The binder covers a surface of β-strands, with helices and loops at its edges, where hydrophobic side chains lie among charged ones. This surface belongs to ADP-ribosylation factor, a small GTPase, from Hexamita inflata. The binder is a helical minibinder of 77 residues.

Target sequence: MGSCCSFKTDLRVLLRGLDASGKTSILYKLFLNEIVNTIPTIGFNVETFKHKRHRVTFWDLGGSTHLRQLWFRYYQNTDFIIYVIDSSETAQYRINEVKEEIHEISNNNLIKDLPLVILANKSDIQKLSTEEIIDLYNLDSINQVCKIFSTSIYDRESILSVVDWICTV

Starting design: GEADYRLLEAILVLAADIRERIAETPEHREEAMALLREAQALKNSFFQKMANGEVTDEVFEESERKYRDIRRRFEAL

The predicted pose of the binder on its target:
């Protein structure tokens, strides 16, 4: 896409990550900082954020909403996948769960060709460097991973930088 | 089907347009915030019905009427 004549003004982002990774809080930080919030509906969240000349729609369908065929259509029309990792996580079973989900994405025929962006979230209490997170989750071995960011809901600019990047790629 | 997705997207865009107006201009801010709450409630209700396979013709028509009403009131600000 050229910066002068972008033909893709509407971007669709599939937001993934374990419960408590902060993915829902990231959405709230983008959209609702000054505006009276609606309480999220159980198990899913979808919002459109206007950023410069783009409309970015984030889809968070929840882990077990597979009986809903909405995600099938949005997988086919998704431009990016964002996977949110809790950078402060120390529980091995949670670390393994993330590794399994990321590898499932890389092996899922519907989405394996989409750009996968990793957010090393909770950078304000992060115990591991970005390089250590890459090693821990073996992210270098996953060709689909195209970018890794450090984010925190206490640093809105860290989140906006992600949105800036996906709008310019 | 396809019409359901188009209506959901229209509601999402409406909410984004209202958010932008609030951010850029203080005029009518309280009214715009009330409209944003209405648009978000409509989005949540319609999206949940889509997710559960519950969008009947009556549900679609009611949701579309609500969308048009909110849009009309927003454009009058």
């Amino acid at each position: 896409m050229g910066s002068c004549c972008s033909f893709k003004t509407d971007l669709r982002v599939l937001l993934r990550g374990l419960d408590a990774s902060g993915k829902t809080s990231i959405l709230y930080k983008l959209f609702l900082n000054e505006i009276v919030n609606t309480i999220p509906t159980i198990g899913f969240n979808v919002e459109t954020f206007k950023h410069k000349r783009h409309r970015v729609t984030f889809w968070d369908l929840g882990g077990s909403t597979h009986l809903r065929q909405l995600w099938f259509r949005y997988y086919q029309n998704t431009d990016f996948i964002i996977y949110v990792i809790d950078s402060s996580e120390t529980a091995q079973y949670r670390i393994n769960e993330v590794k399994e989900e990321i590898h499932e994405i890389s092996n899922n025929n519907l989405i394996k060709d989409l750009p996968l962006v990793i957010l090393a979230n909770k950078s304000d209490i992060q115990k591991l460097s970005t390089e250590e997170i890459i090693d821990l989750y073996n992210l270098d071995s996953i060709n689909q991973v195209c970018k890794i960011f450090s984010t925190s809901i206490y640093d809105r600019e860290s989140i906006l930088s992600v949105v800036d990047w996906i709008c310019t790629v | 089907g396809e019409a359901d997705y188009r209506l959901l997207e229209a509601i999402l865009v409406l909410a984004a347009d209202i958010r932008e107006r609030i951010a850029e201009t203080p005029e009518h801010r309280e009214e715009a915030m009330a409209l944003l709450r209405e648009a978000q409630a409509l989005k949540n209700s319609f999206f949940q019905k889509m997710a559960n396979g519950e969008v009947t013709d009556e549900v679609f028509e009611e949701s579309e009427r609500k969308y048009r009403d909110i849009r009309r009131r927003f454009e009058a600000l």

All structures and changes in binding described here come from computation, not from experiment. Each round makes replacements in the baseline, the best design so far, and is compared with it.

At the start, the binder's first helix lays L8 on target W59 and L12 on target V46 and E47, while its R19 forms a salt bridge with target E47 and its D17 and E20 with target K50. From the second helix, binder K43 also pairs with target E47, and binder F47 rests in a hydrophobic patch.

## Round 1

What happens when the binder takes A15R, F47L and Q48M?

Result: The modelled interface improves, and this design becomes the baseline. A15, in the first helix, has no steady contact, whereas the long, positive R15 forms a salt bridge with target E47. In the second helix, F47 packs against target F44, V46, W59 and L70; the smaller L47 touches target I42 and F44 instead. Position 48 moves from target F44 to I42, a suitably hydrophobic partner for methionine.

The gain comes despite binder E2 losing its salt bridge to target R73, Y5 leaving target L70 and A16 leaving target T48. No single replacement can be credited.

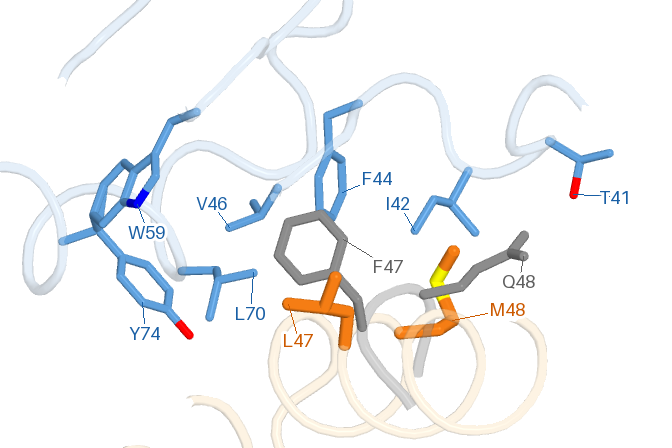
F47L and Q48M near target I42, F44 and W59, with old side chains gray, new ones orange and target residues blue. Only one of the repeated predictions is pictured each time, with dashes for its possible hydrogen bonds; the description keeps to bonds found in a majority of the models.

## Round 2

How does the binder fare with A16L, K43Y and L47V?

Result: These replacements are expected to reduce affinity sharply, and no reliable bound arrangement emerges. In the baseline, binder K43 hydrogen-bonds to target N45 and the backbone of V46 and pairs with target E47. Tyrosine cannot supply that positive charge. Leucine may crowd the spot where A16 meets target K50, and valine shortens the reach of position 47 toward target I42 and F44.

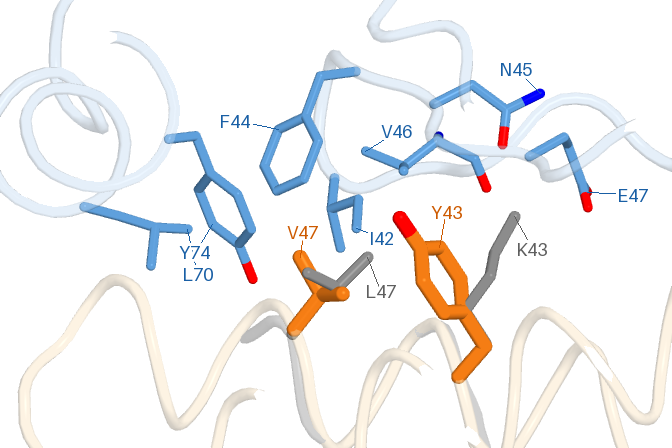
L47V and K43Y overlaid on the baseline pose, near target F44, N45 and E47.

## Round 3

What do L12M, L36I and L47H do?

Result: The modelled interface deteriorates severely, leaving the binder's position uncertain. Binder L12 normally sits against target V46, and L47 against target I42 and F44. Methionine changes the shape of the former contact, and histidine brings polar atoms to the latter. L36 has no steady target contact, so any effect there is probably indirect.

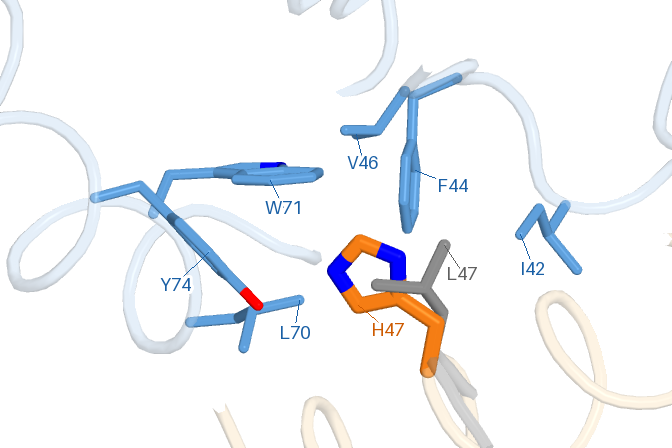
L47H overlaid on the baseline pose, among target I42, F44 and V46.

## Round 4

What follows from A10E, R15K and D17E, all in the first helix?

Result: Affinity is expected to fall. Binder K15 keeps the salt bridge that R15 makes with target E47, and position 10 has no steady contact either way. The visible loss is at 17: aspartate pairs with target K50, but the longer glutamate only grazes target R55. Side-chain length may matter here as well as charge.

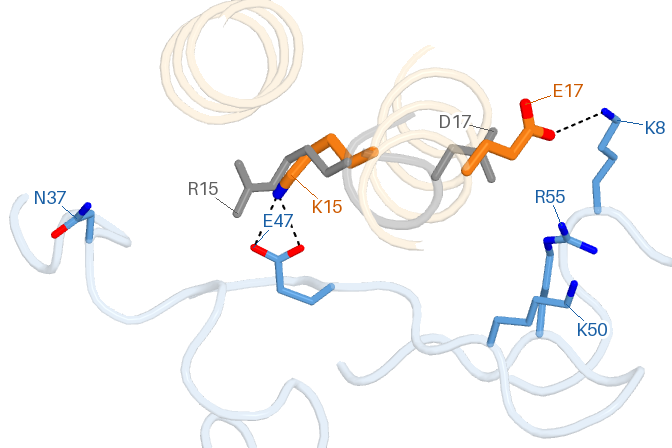
R15K and D17E with target E47, K50 and R55.

## Round 5

How do A16S and R19K affect the interface?

Result: The modelled interface deteriorates markedly. Binder R19 packs against target F31, L32 and E47, pairs with E47 and hydrogen-bonds to the backbone of target T48. Lysine retains only the salt bridge, which suggests that charge is not enough and a broad side chain helps. The more polar S16 gives up alanine's contact with target K50 and merely brushes T48. Binder L47 also leaves target I42.

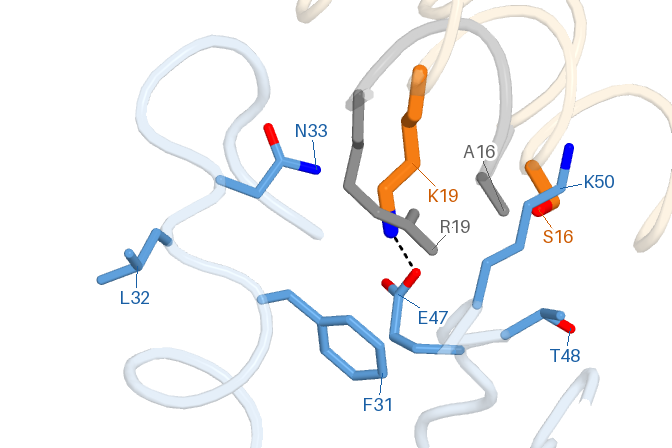
R19K and A16S near target F31, E47, T48 and K50.

## Round 6

What is the effect of R15M, D17E and R68E?

Result: A large drop in affinity is predicted, with no dependable placement of the binder. Neutral methionine cannot preserve the salt bridge from binder R15 to target E47, and D17E again alters a partner of target K50. R68, in the binder's third helix, has no steady target contact, so the contacts say little about its charge reversal.

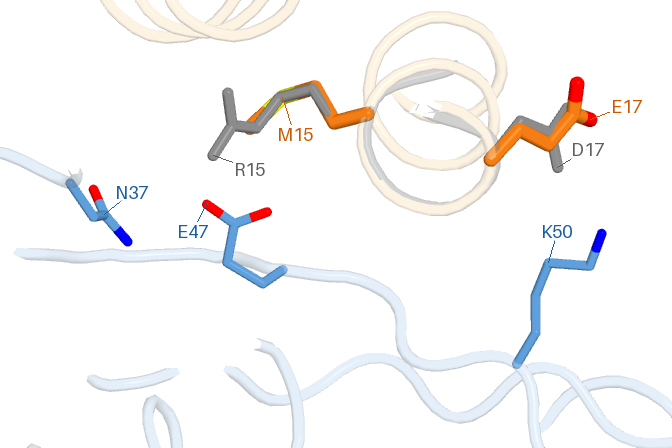
R15M and D17E overlaid on the baseline pose, beside target E47 and K50.

## Round 7

What if D17E is paired with A51V?

Result: The modelled interface deteriorates greatly, and the binding geometry becomes unclear. Binder A51, in the second helix, lies against target L70. Valine is bulkier and less favorable in a helix, so it may fit poorly there. The replacement of D17, which bridges to target K50, could equally be responsible.

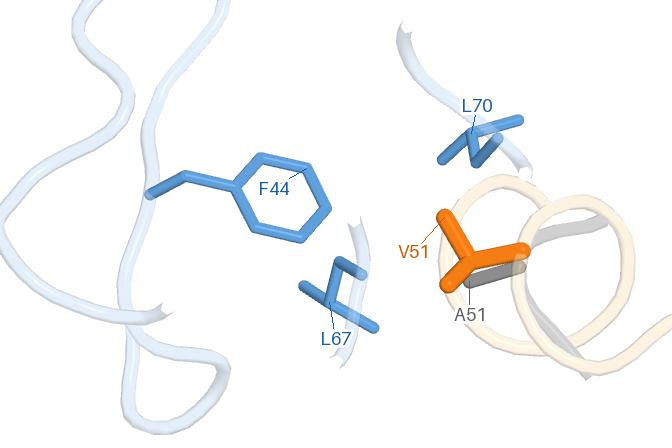
A51V overlaid on the baseline pose, near target F44, L67 and L70.

## Round 8

How do the conservative replacements L12I, D17E and R19K perform together?

Result: They are expected to reduce affinity substantially, and the binder finds no convincing position. Each keeps the chemical class but changes the shape of a contacting residue: L12 at target V46, D17 at target K50, and R19 across target F31, L32, E47 and T48. Similar chemistry apparently does not guarantee a similar fit.

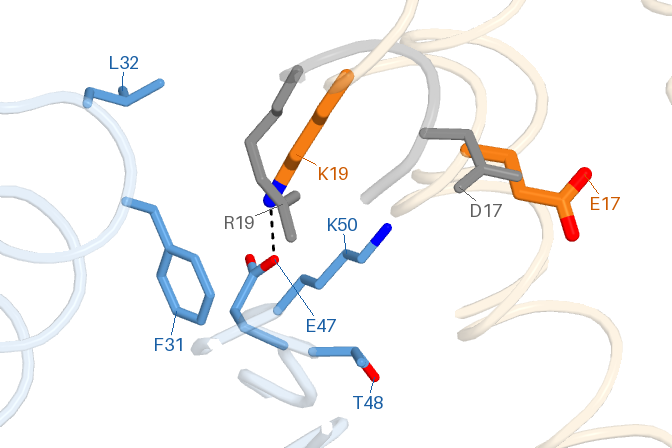
R19K and D17E near target F31, E47 and K50.

## Round 9

What comes of L12I, E20M and R37K?

Result: The modelled interface deteriorates heavily, with no trustworthy complex to inspect. Methionine removes the charge that binder E20 uses to pair with target K50. Isoleucine branches closer to the backbone than leucine and may meet target V46 less well. Binder R37 has no steady target contact to lose.

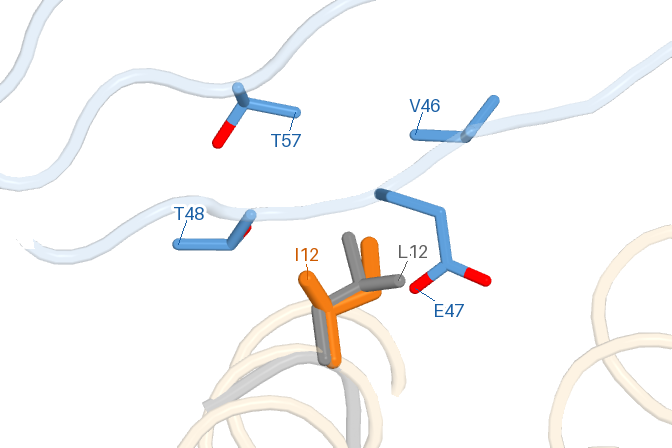
L12I overlaid on the baseline pose, beside target V46, E47 and T48.

## Round 10

How does the design respond to A16H and K43S?

Result: Predicted affinity falls steeply, and the bound arrangement is unresolved. Histidine puts a ring where the binder's small A16 meets target K50. Serine is uncharged and probably too short to take over K43's bonds to target N45, V46 and E47. As in round 2, both positions change together, so their effects cannot be separated.

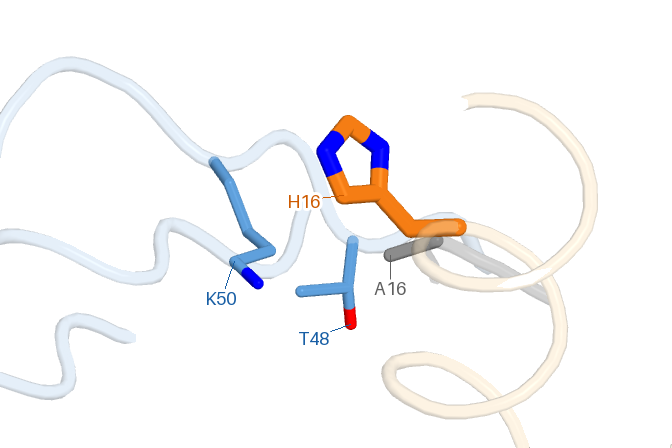
A16H next to target T48 and K50.

## Round 11

What happens with E9Y and A39G?

Result: The pair is expected to enhance affinity, and both replacements enter the baseline. Binder E9, which pairs with target R12 in the starting design, has no steady contact by this stage. Y9 packs against target D10 and hydrogen-bonds to it, as suits a ring tipped with a hydroxyl. Position 39 has no steady target contact before or after, making tyrosine the likelier contributor, though it is not tested alone.

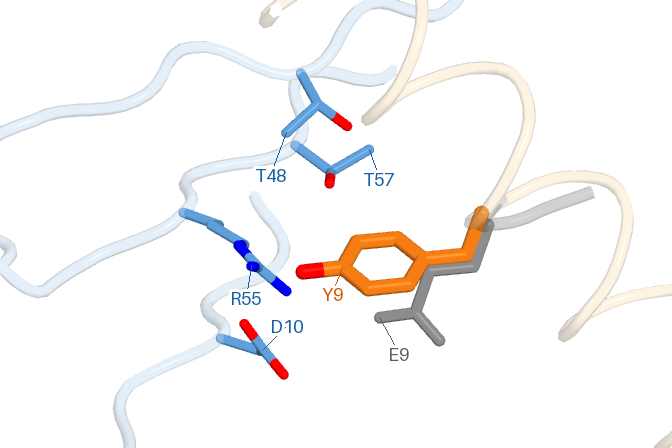
E9Y with target D10, R55 and T57.

## Round 12

Where do L12F, R15Y and R19E lead?

Result: The modelled interface deteriorates drastically, and the binder cannot be placed with confidence. Binder R15 and R19 both pair with target E47. These replacements remove those positive charges and put a negative one nearby, which probably repels E47. Phenylalanine may also be too large for the place L12 occupies against target V46.

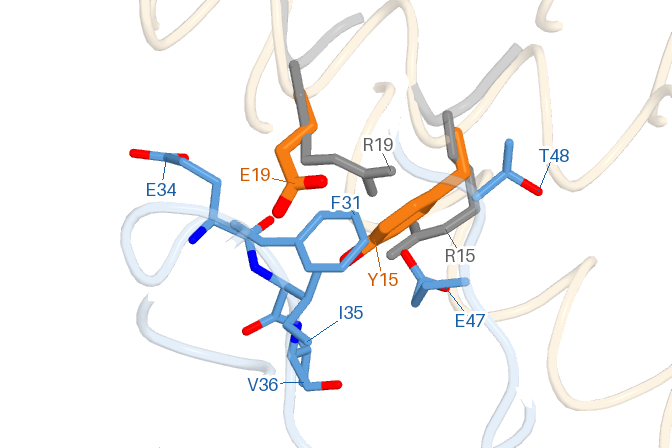
R19E and R15Y overlaid on the baseline pose, near target F31 and E47.

## Round 13

What do Y9D, V13D and L47F bring?

Result: They are expected to reduce affinity. Binder D9 abandons tyrosine's contacts with target D10, a like charge, and only skims target R55 and Y74. D13 keeps valine's packing against target R55 and adds a salt bridge. Binder L47 touches target I42, F44, V46 and W59 in this baseline; F47 keeps F44 and V46 but trades the others for L67 and L70.

Binder E20 also loses its bridge to target K50, and K43 its hydrogen bond to target N45. The losses seem to outweigh the new charge pair.

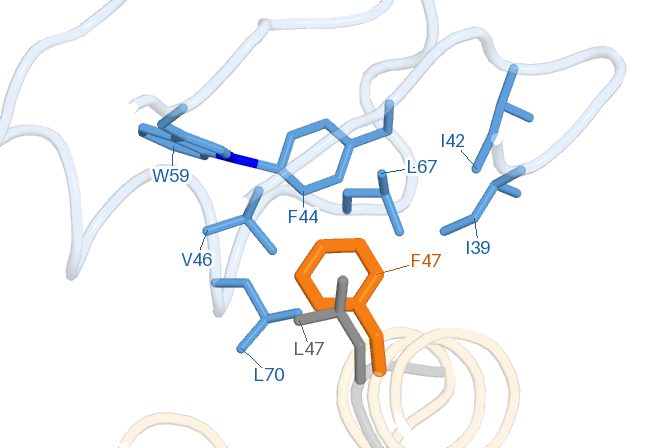
L47F among target F44, V46, L67 and L70.

## Round 14

How do Y5W, E20M and Q40N work out?

Result: The modelled interface deteriorates sharply, without a well-defined binding position. Binder Y5 makes only glancing contact with target Y74, so it has little to lose. E20M again removes a salt bridge to target K50, and asparagine shortens the side chain with which binder Q40 reaches target V36. The cause remains open.

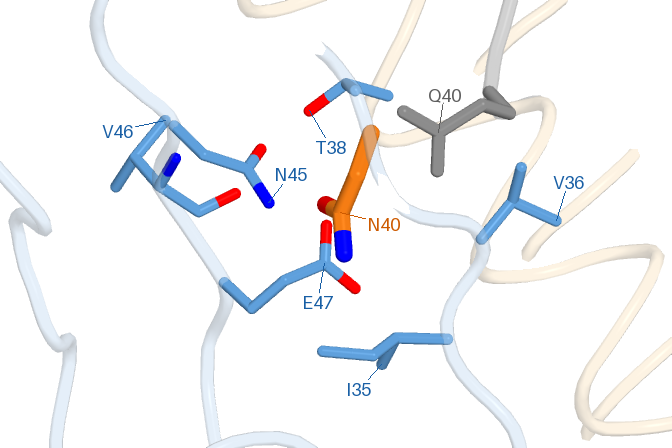
Q40N overlaid on the baseline pose, near target V36, N45 and E47.

## Round 15

What is the outcome of Y5W, R19Y and A23L?

Result: The modelled interface improves, and all three replacements are carried forward. Binder W5 packs against target W59, replacing tyrosine's faint touch on Y74. Y19 gives up arginine's salt bridge to target E47 and hydrogen bond to the T48 backbone, but spreads its ring over target F31, L32 and E47. A23 has no steady contact, while L23 reaches target F31, L32, N33 and R156.

The binder shifts: its I22 gains target L32, while L8 leaves target W59, M48 leaves target I42, and Y9 stops packing on target D10. Better coverage of the hydrophobic F31 and L32 plausibly drives the gain. Y5W also appears in round 14, so its value cannot be judged apart from its companions.

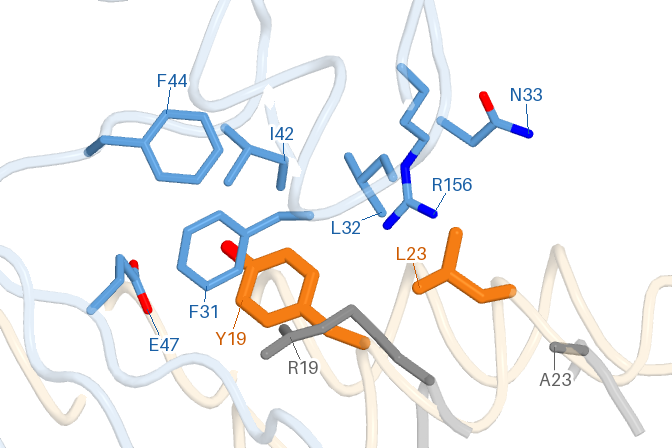
R19Y and A23L with target F31, L32, N33 and R156.

## Round 16

What happens on introducing L12N and L23Y?

Result: Affinity is expected to drop greatly, and no credible bound arrangement is found. Asparagine puts a polar group where binder L12 meets the hydrophobic target V46. Tyrosine may be too bulky for the site L23 fills among target F31, L32, N33 and R156.

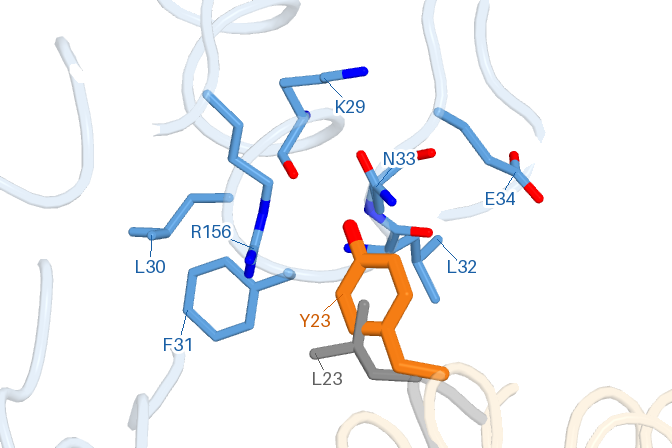
L23Y overlaid on the baseline pose, near target F31, L32 and R156.

## What the target wants

The best design is that of round 15, carrying Y5W, E9Y, A15R, R19Y, A23L, A39G, F47L and Q48M. Its interface is confidently modelled, and its predicted binding is far better than that of the starting design.

Final design: GEADWRLLYAILVLRADIYERILETPEHREEAMALLREGQALKNSFLMKMANGEVTDEVFEESERKYRDIRRRFEAL

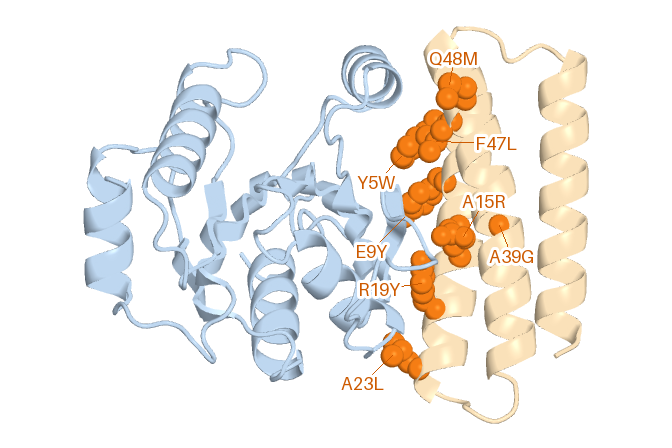
The whole final complex, with the target pale blue, the binder pale orange and side chains that differ from the start as orange spheres.

The predictions favor hydrophobic packing along the binder's first helix: W5 on target W59, L12 on target V46, and Y19, I22 and L23 over the target's F31 and L32 patch. In the second helix, L47 and M50 cover target L70, while M48 and A51 lie against target H66.

They also favor matched charges, with binder R15 and K43 at target E47, D17 and E20 at target K50, and R29 at target E34. Hydrogen bonds from binder Y9 to target D10 and from N52 to target H66 add to these.

Every variant that replaces binder L12, A16, D17, E20, K43 or, once installed, R15 or L47 fares worse, although always alongside other replacements. The predictions therefore favor keeping leucine at 12 and 47, alanine at 16 and the existing charge pairs, while avoiding polar groups on the hydrophobic patches and negative charge near target E47.